The target was the S23 ribosomal protein from Cyanophyceae: MSQTNFQKLDVYKLAEKLADEIWNIVIKWDALAKDTVGKQIIRSADSIGANIAEGDGRGSYQDHRRFIKIARGSLYETKHWLRRAYTRQLLSAIR

The starting design was a 63-residue minibinder: MSEEKKIRLLILEARFKIMKELFDLIEFAYSAGGGDKEDKEEIKKQRAYVEEMEEKLKKELEE

Here is the predicted structure of the unmutated complex.
Amino acid sequence: MSQTNFQKLDVYKLAEKLADEIWNIVIKWDALAKDTVGKQIIRSADSIGANIAEGDGRGSYQDHRRFIKIARGSLYETKHWLRRAYTRQLLSAIR
Amino acid sequence: MSEEKKIRLLILEARFKIMKELFDLIEFAYSAGGGDKEDKEEIKKQRAYVEEMEEKLKKELEE
């Protein structure tokens, strides 16, 4: 059977893509930014996928839903740190 | 509809919501320093597909 478009709809793969793009952004920063904002945003971005994977492995649907909510929290934290990075002029290739 | 089916649908709905938010952040990250034109186009195509699949699921739930 050919690959279906539903099989390409993988929230885990999207979380990995975001985390990898964030990694590629952060590795270009100076040491102070890496050790402050960089530490926080890499941790929160990686947590999105980690909690999705945890939920997928849970045996109960209530636990699955709980980890999905935790993943959403990590997503909002990542959004917060992206805003802080933008404000601190860490997010421009031209800069 | 069984209680099990209701919970599974809530989980699926939550996954769609997270995917839509991830698309937003990935596009922002591309704008901020990463993605080329091809990457940006691929993400837009994936977003459109996800929205189509969500609409199909909502329609199945109404039936």
């Amino acid at each position: 059977m050919s690959q279906t478009n539903f099989q390409k709809l993988d929230v885990y793969k999207l979380a990995e893509k975001l985390a990898d793009e964030i990694w590629n952004i952060v590795i270009k920063w100076d040491a102070l930014a890496k050790d402050t904002v960089g530490k926080q945003i890499i941790r929160s971005a990686d947590s999105i996928g980690a909690n999705i994977a945890e939920g997928d492995g849970r045996g109960s649907y209530q636990d699955h839903r709980r980890f999905i909510k935790i993943a959403r929290g990590s997503l909002y934290e990542t959004k917060h740190w992206l805003r802080r990075a933008y404000t601190r002029q860490l997010l421009s290739a031209i800069r | 509809m069984s209680e099990e089916k209701k919970i599974r649908l809530l989980i699926l709905e939550a996954r769609f919501k997270i995917m839509k938010e991830l698309f937003d952040l990935i596009e922002f990250a591309y704008s901020a320093g990463g993605g080329d034109k091809e990457d940006k186009e691929e993400i837009k195509k994936q977003r459109a597909y996800v929205e189509e699949m969500e609409e199909k699921l909502k329609k199945e739930l109404e039936e």

The site was a mostly helical surface, with a hydrophobic stretch around target V11, L14, L18 and L75 and a more polar end at Y61, H64 and R65. The binder laid its first helix along both, while its second helix reached the target loop around L9. All structures and effects here were computed predictions of the interface, not measurements. Each mutant was made from the best design so far, the parent.

## Mutant 1

With R8->P, I11->T and G33->Y, predicted binding weakened sharply. Binder R8 and I11 had both rested against target Y61, but the mutant could not be placed reliably. Proline probably disrupted the helix, though the substitutions were not tested separately.

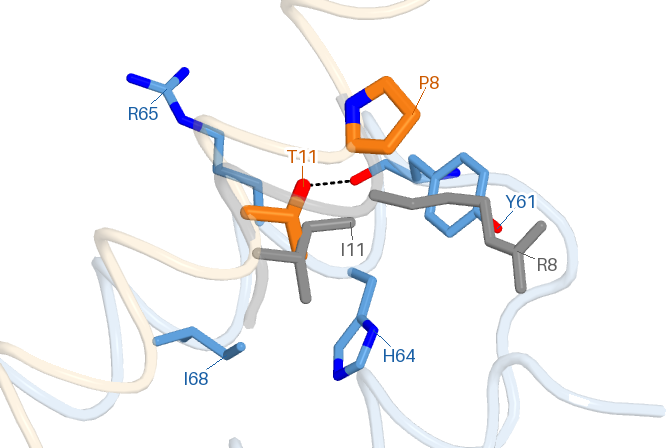
I11->T and R8->P by target Y61, H64 and R65, with old side chains gray, new ones orange and target residues blue. These views use one predicted model apiece and draw its polar contacts as dashes; a bond that most other predictions lack is treated as absent in the text.

## Mutant 2

With I11->L, L25->W and V50->Y in place, the binder was predicted to fall far short of the parent. No dependable pose emerged. Binder L25 had fitted among target L18, L75 and K79, where tryptophan may have been too bulky.

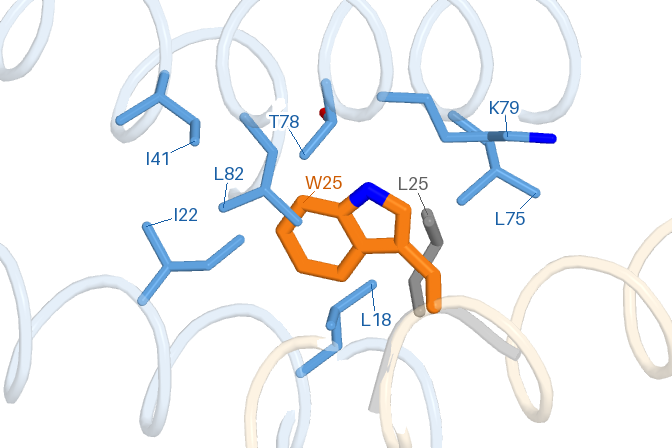
L25->W among target L18, L75, K79 and L82.

## Mutant 3

For I11->L, R15->K and G35->M, predicted binding was up, and this became the parent. Binder L11 kept target H64 and R65 but left Y61, position 15 traded a salt bridge with target D56 for packing against I68, and loop residue M35 reached target E21. Binder A14, K17 and I18 also gained contacts, so broader packing may have outweighed the lost charge pair.

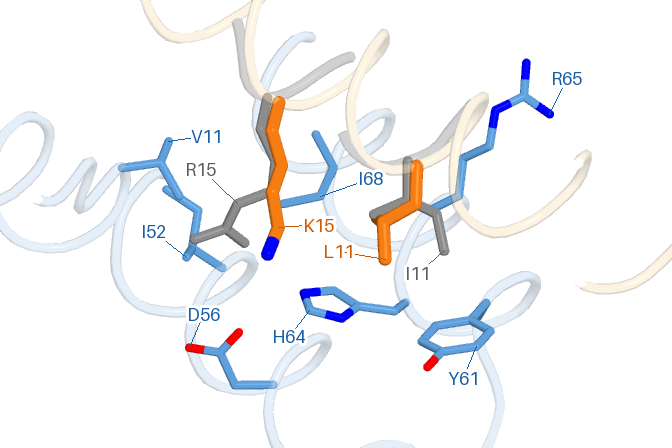
I11->L and R15->K near target D56, H64, R65 and I68.

## Mutant 4

The I7->D, L25->Q and Q46->I mutant's engagement with the target likely faded. Binder D7 hydrogen-bonded to target Q62, while I46 found no lasting partner. Binder Q25 kept leucine's neighbors, but a polar amide probably sat poorly against target L18 and L75.

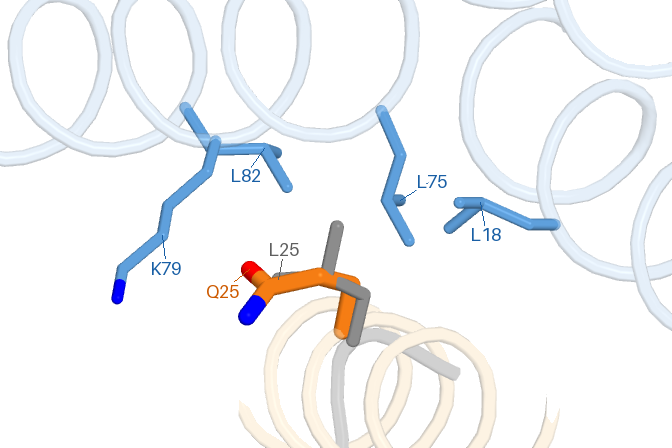
L25->Q beside target L18, L75 and K79.

## Mutant 5

The complex bearing R8->E, L22->A and I26->V was likely much looser than the parent's, and its geometry was uncertain. Binder L22 had covered target L14, A15, L18 and L75, with I26 alongside. Shortening both plausibly hollowed out the hydrophobic center.

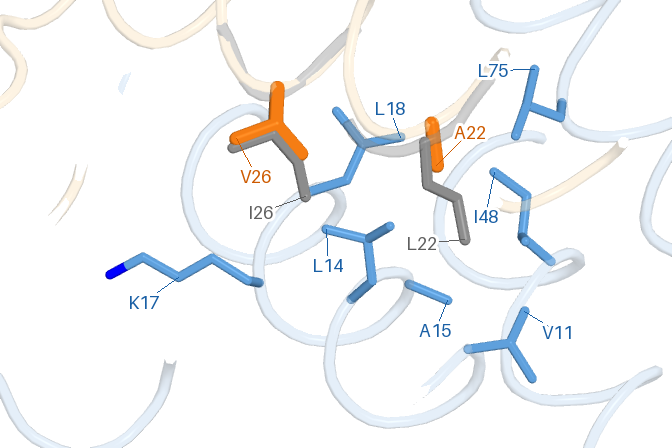
L22->A and I26->V over target L14, A15, L18 and L75.

## Mutant 6

With L22->V, F23->L and F28->W, modelled binding weakened greatly. Binder L23 still met target L14, but V22 no longer reached target A15, and W28 lost target L91. Poorer fit at either 22 or 28 could have been responsible.

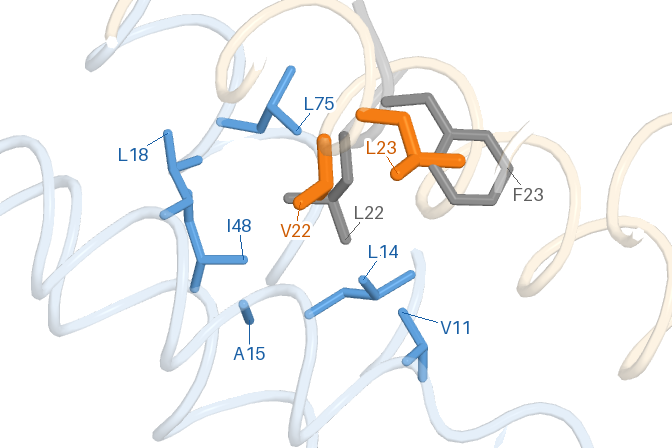
L22->V and F23->L near target L14, A15 and L18.

## Mutant 7

With L10->E, E21->V and G33->M in place, the binder underperformed the parent in the prediction. Binder E10 gained a salt bridge to target R65, and M33 lay against target E21 and I25. However, binder V21 could keep neither glutamate's salt bridge to target R72 nor its hydrogen bond to Y76. Those losses, with thinner packing nearby, apparently mattered more.

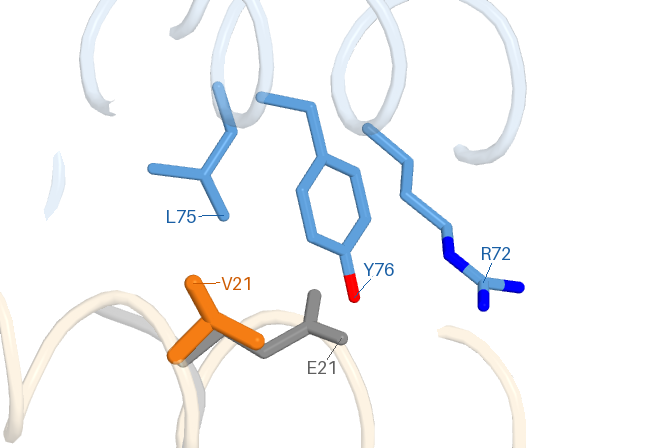
E21->V facing target R72, L75 and Y76.

## Mutant 8

For L11->V, V50->L and M53->G, computed binding was far down. The contacts did not explain it: binder V11 added target Y61, and L50 and G53 only grazed the target. Glycine may have destabilized the second helix.

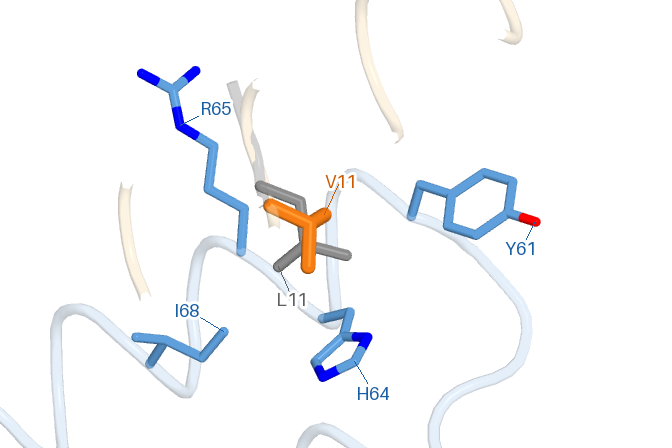
L11->V against target Y61, H64 and R65.

## Mutant 9

The E4->D, R8->M and E21->Q mutant's predicted engagement faded markedly. Binder M8 stayed on target Y61, while D4 mostly withdrew from it. Binder Q21 kept the hydrogen bond to target Y76 but lost the salt bridge to R72, again suggesting that the charge mattered.

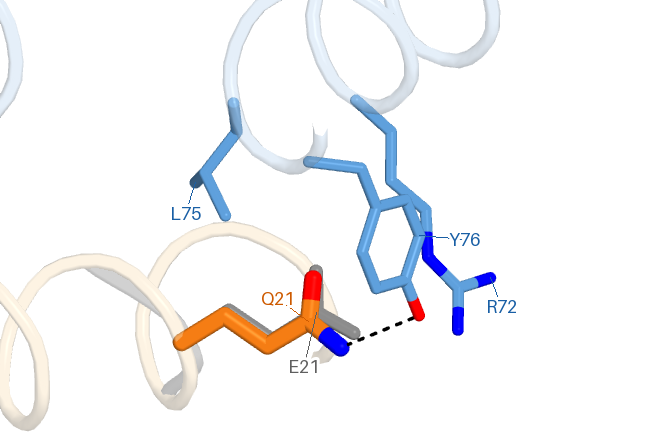
E21->Q beside target R72, L75 and Y76.

## Mutant 10

The complex bearing E4->R, K17->L and M53->E was likely no different in strength from that of the parent, which was retained. Binder R4 still leaned on target Y61, and E53 stayed clear of the target. Binder L17 kept the packing against target R72 while removing a nearby positive charge, with no evident net benefit.

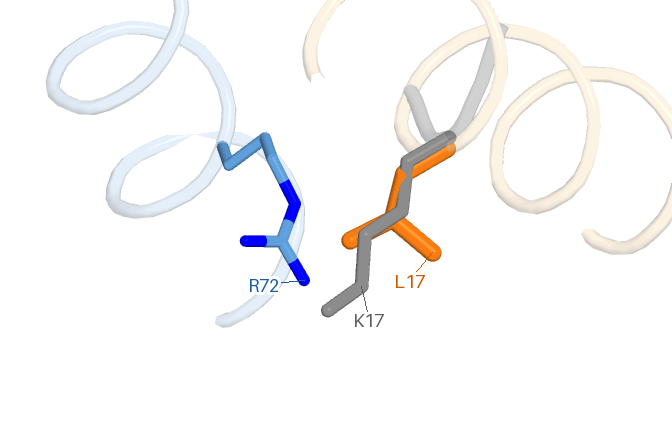
K17->L next to target R72.

## Mutant 11

With L22->M, I26->T and V50->L, predicted binding weakened. Binder M22 gained target V11 but lost L18, while T26 gave up target L14 and K17 and only brushed L18. The smaller, polar threonine probably left this hydrophobic patch poorly covered.

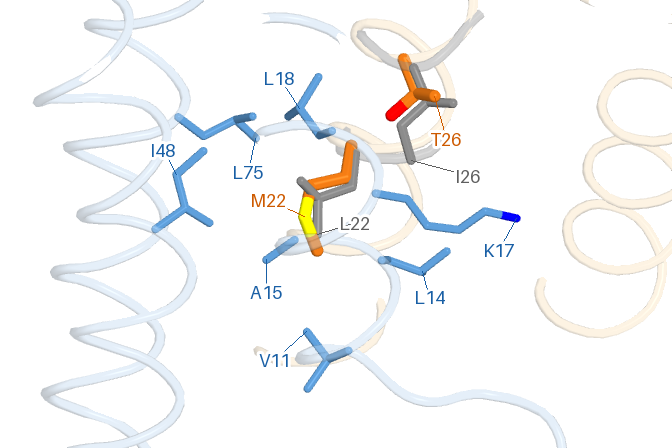
L22->M and I26->T by target V11, L14, K17 and L18.

## Mutant 12

With I18->L, K40->E and M53->Q in place, the binder was predicted to outperform the parent, and replaced it. Binder L18 kept target I68 and R72, left A71, and reached V11, I52 and L75. Neither E40 nor Q53 of the binder made lasting contact, so leucine's different branching offered a plausible, though unisolated, explanation.

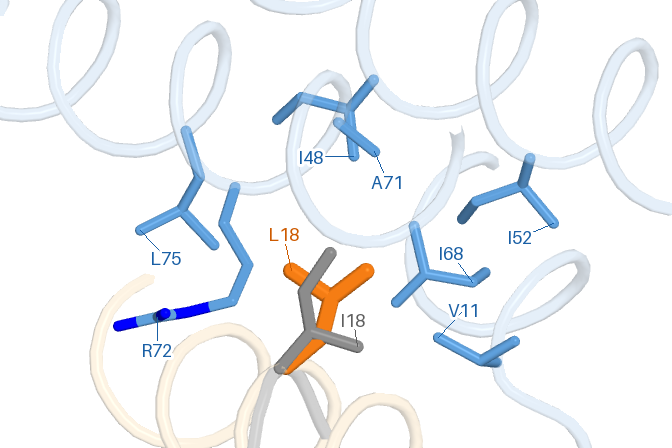
I18->L among target V11, I52, I68, R72 and L75.

## Mutant 13

For Q46->I and L57->Y, computed binding was up, and both were carried forward. Binder position 46 moved from target L9 to K17, whose aliphatic stem could suit isoleucine, while binder Y57 had no stable target partner. Contacts also shifted along the first helix, where L22 gained target V11, so the binder may have settled differently. Q46->I had also appeared in mutant 4, with other companions and the opposite outcome.

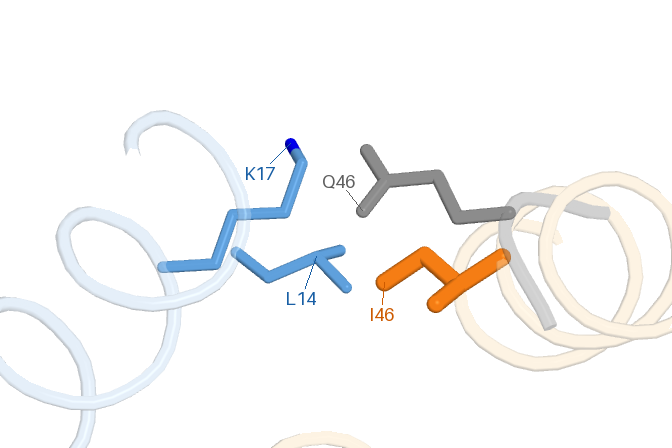
Q46->I near target L14 and K17, with the old binder laid onto the new pose.

## Mutant 14

The L22->T, L25->Q and G33->L mutant's engagement likely fell away steeply, and no trustworthy pose was found. Binder L22 and L25 had together spanned target L14, L18, I48, L75 and L82. Making both polar probably removed much of the hydrophobic anchoring.

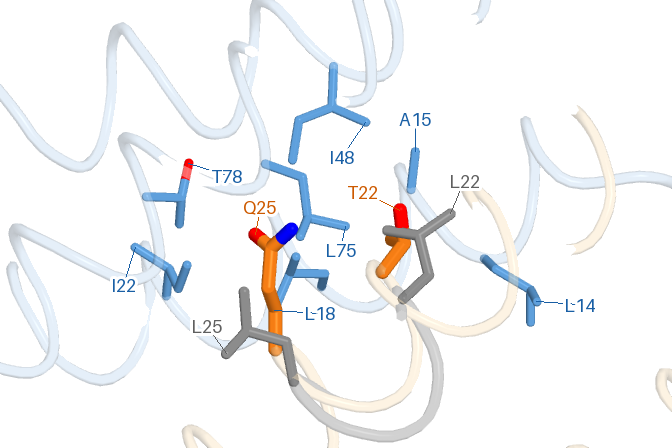
L25->Q and L22->T near target L14, L18 and L75, with the mutant laid onto the parent's pose.

## Mutant 15

The complex bearing L25->Q and Y49->N was predicted to be looser than the parent's. Binder Q25 lost target T78 and L82. Binder Y49 had hydrogen-bonded to the backbone of target K8 and D10, whereas the shorter asparagine only skimmed D10. Either loss could have contributed.

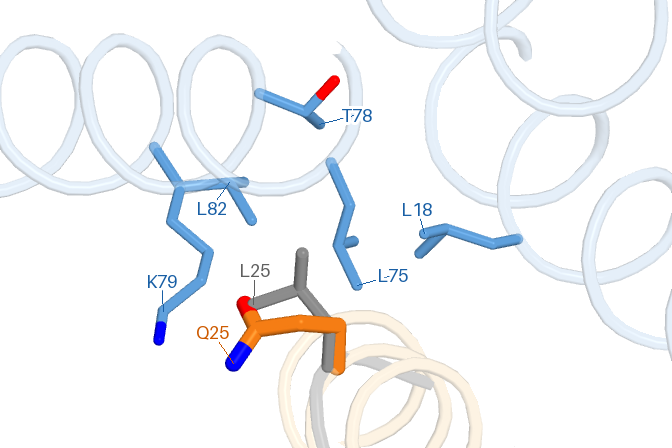
L25->Q among target L18, L75, T78, K79 and L82.

## Mutant 16

With L9->F, F16->W and L22->Y, modelled binding weakened severely, leaving no reliable placement. Binder L9 and F16 had had little or no contact with the target, whereas L22 had been enclosed by target residues including A15, L18 and I48. Tyrosine was probably too large for that pocket.

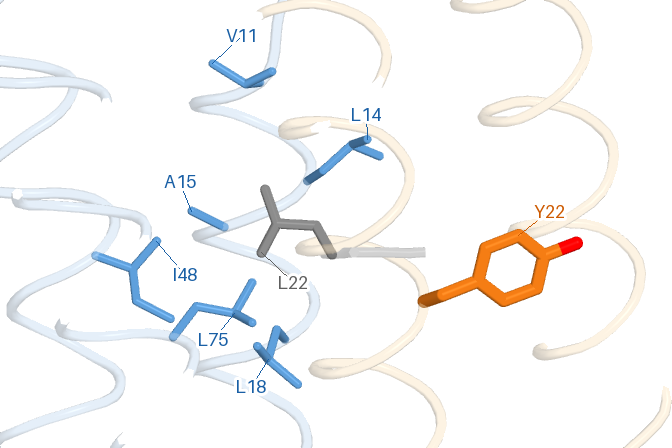
L22->Y by target A15, L18, I48 and L75, with the mutant laid onto the parent's pose.

## The resulting design

The best design was mutant 13, predicted to bind far better than the start. It carried I11->L, R15->K, I18->L, G35->M, K40->E, Q46->I, M53->Q and L57->Y.

Its sequence was: MSEEKKIRLLLLEAKFKLMKELFDLIEFAYSAGGMDKEDEEEIKKIRAYVEEQEEKYKKELEE

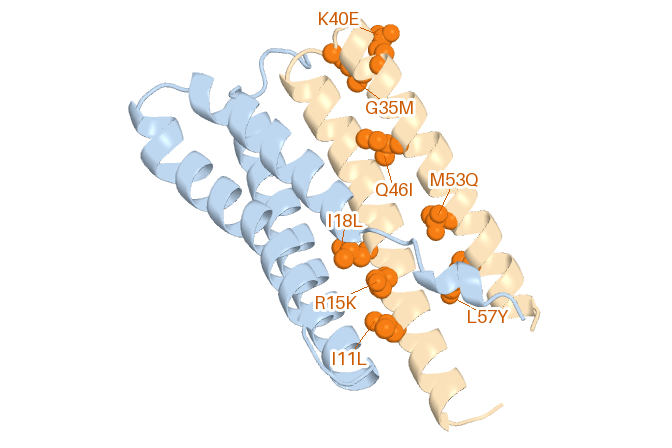
The whole final complex, with the target pale blue, the binder pale orange and side chains that differ from the start as orange spheres.

The predictions favored an unbroken first helix presenting medium-sized aliphatic side chains to the target's hydrophobic stretch: binder L18, L22, L25 and I26. Every mutant that replaced L22 or L25 fared worse, although always alongside other substitutions. On either side, binder L11 and K15 packed around target H64, R65 and I68, and binder F28 covered target L82, L91 and I94.

Around that core, the favored design kept an acidic side chain at binder position 21 for target R72 and Y76, an isoleucine at 46 against target K17, and a tyrosine at 49 long enough to reach the target's loop backbone. The predictions argued against smaller, polar or bulky aromatic replacements in the core, against neutralizing binder E21, and, more tentatively, against proline or glycine within the helices.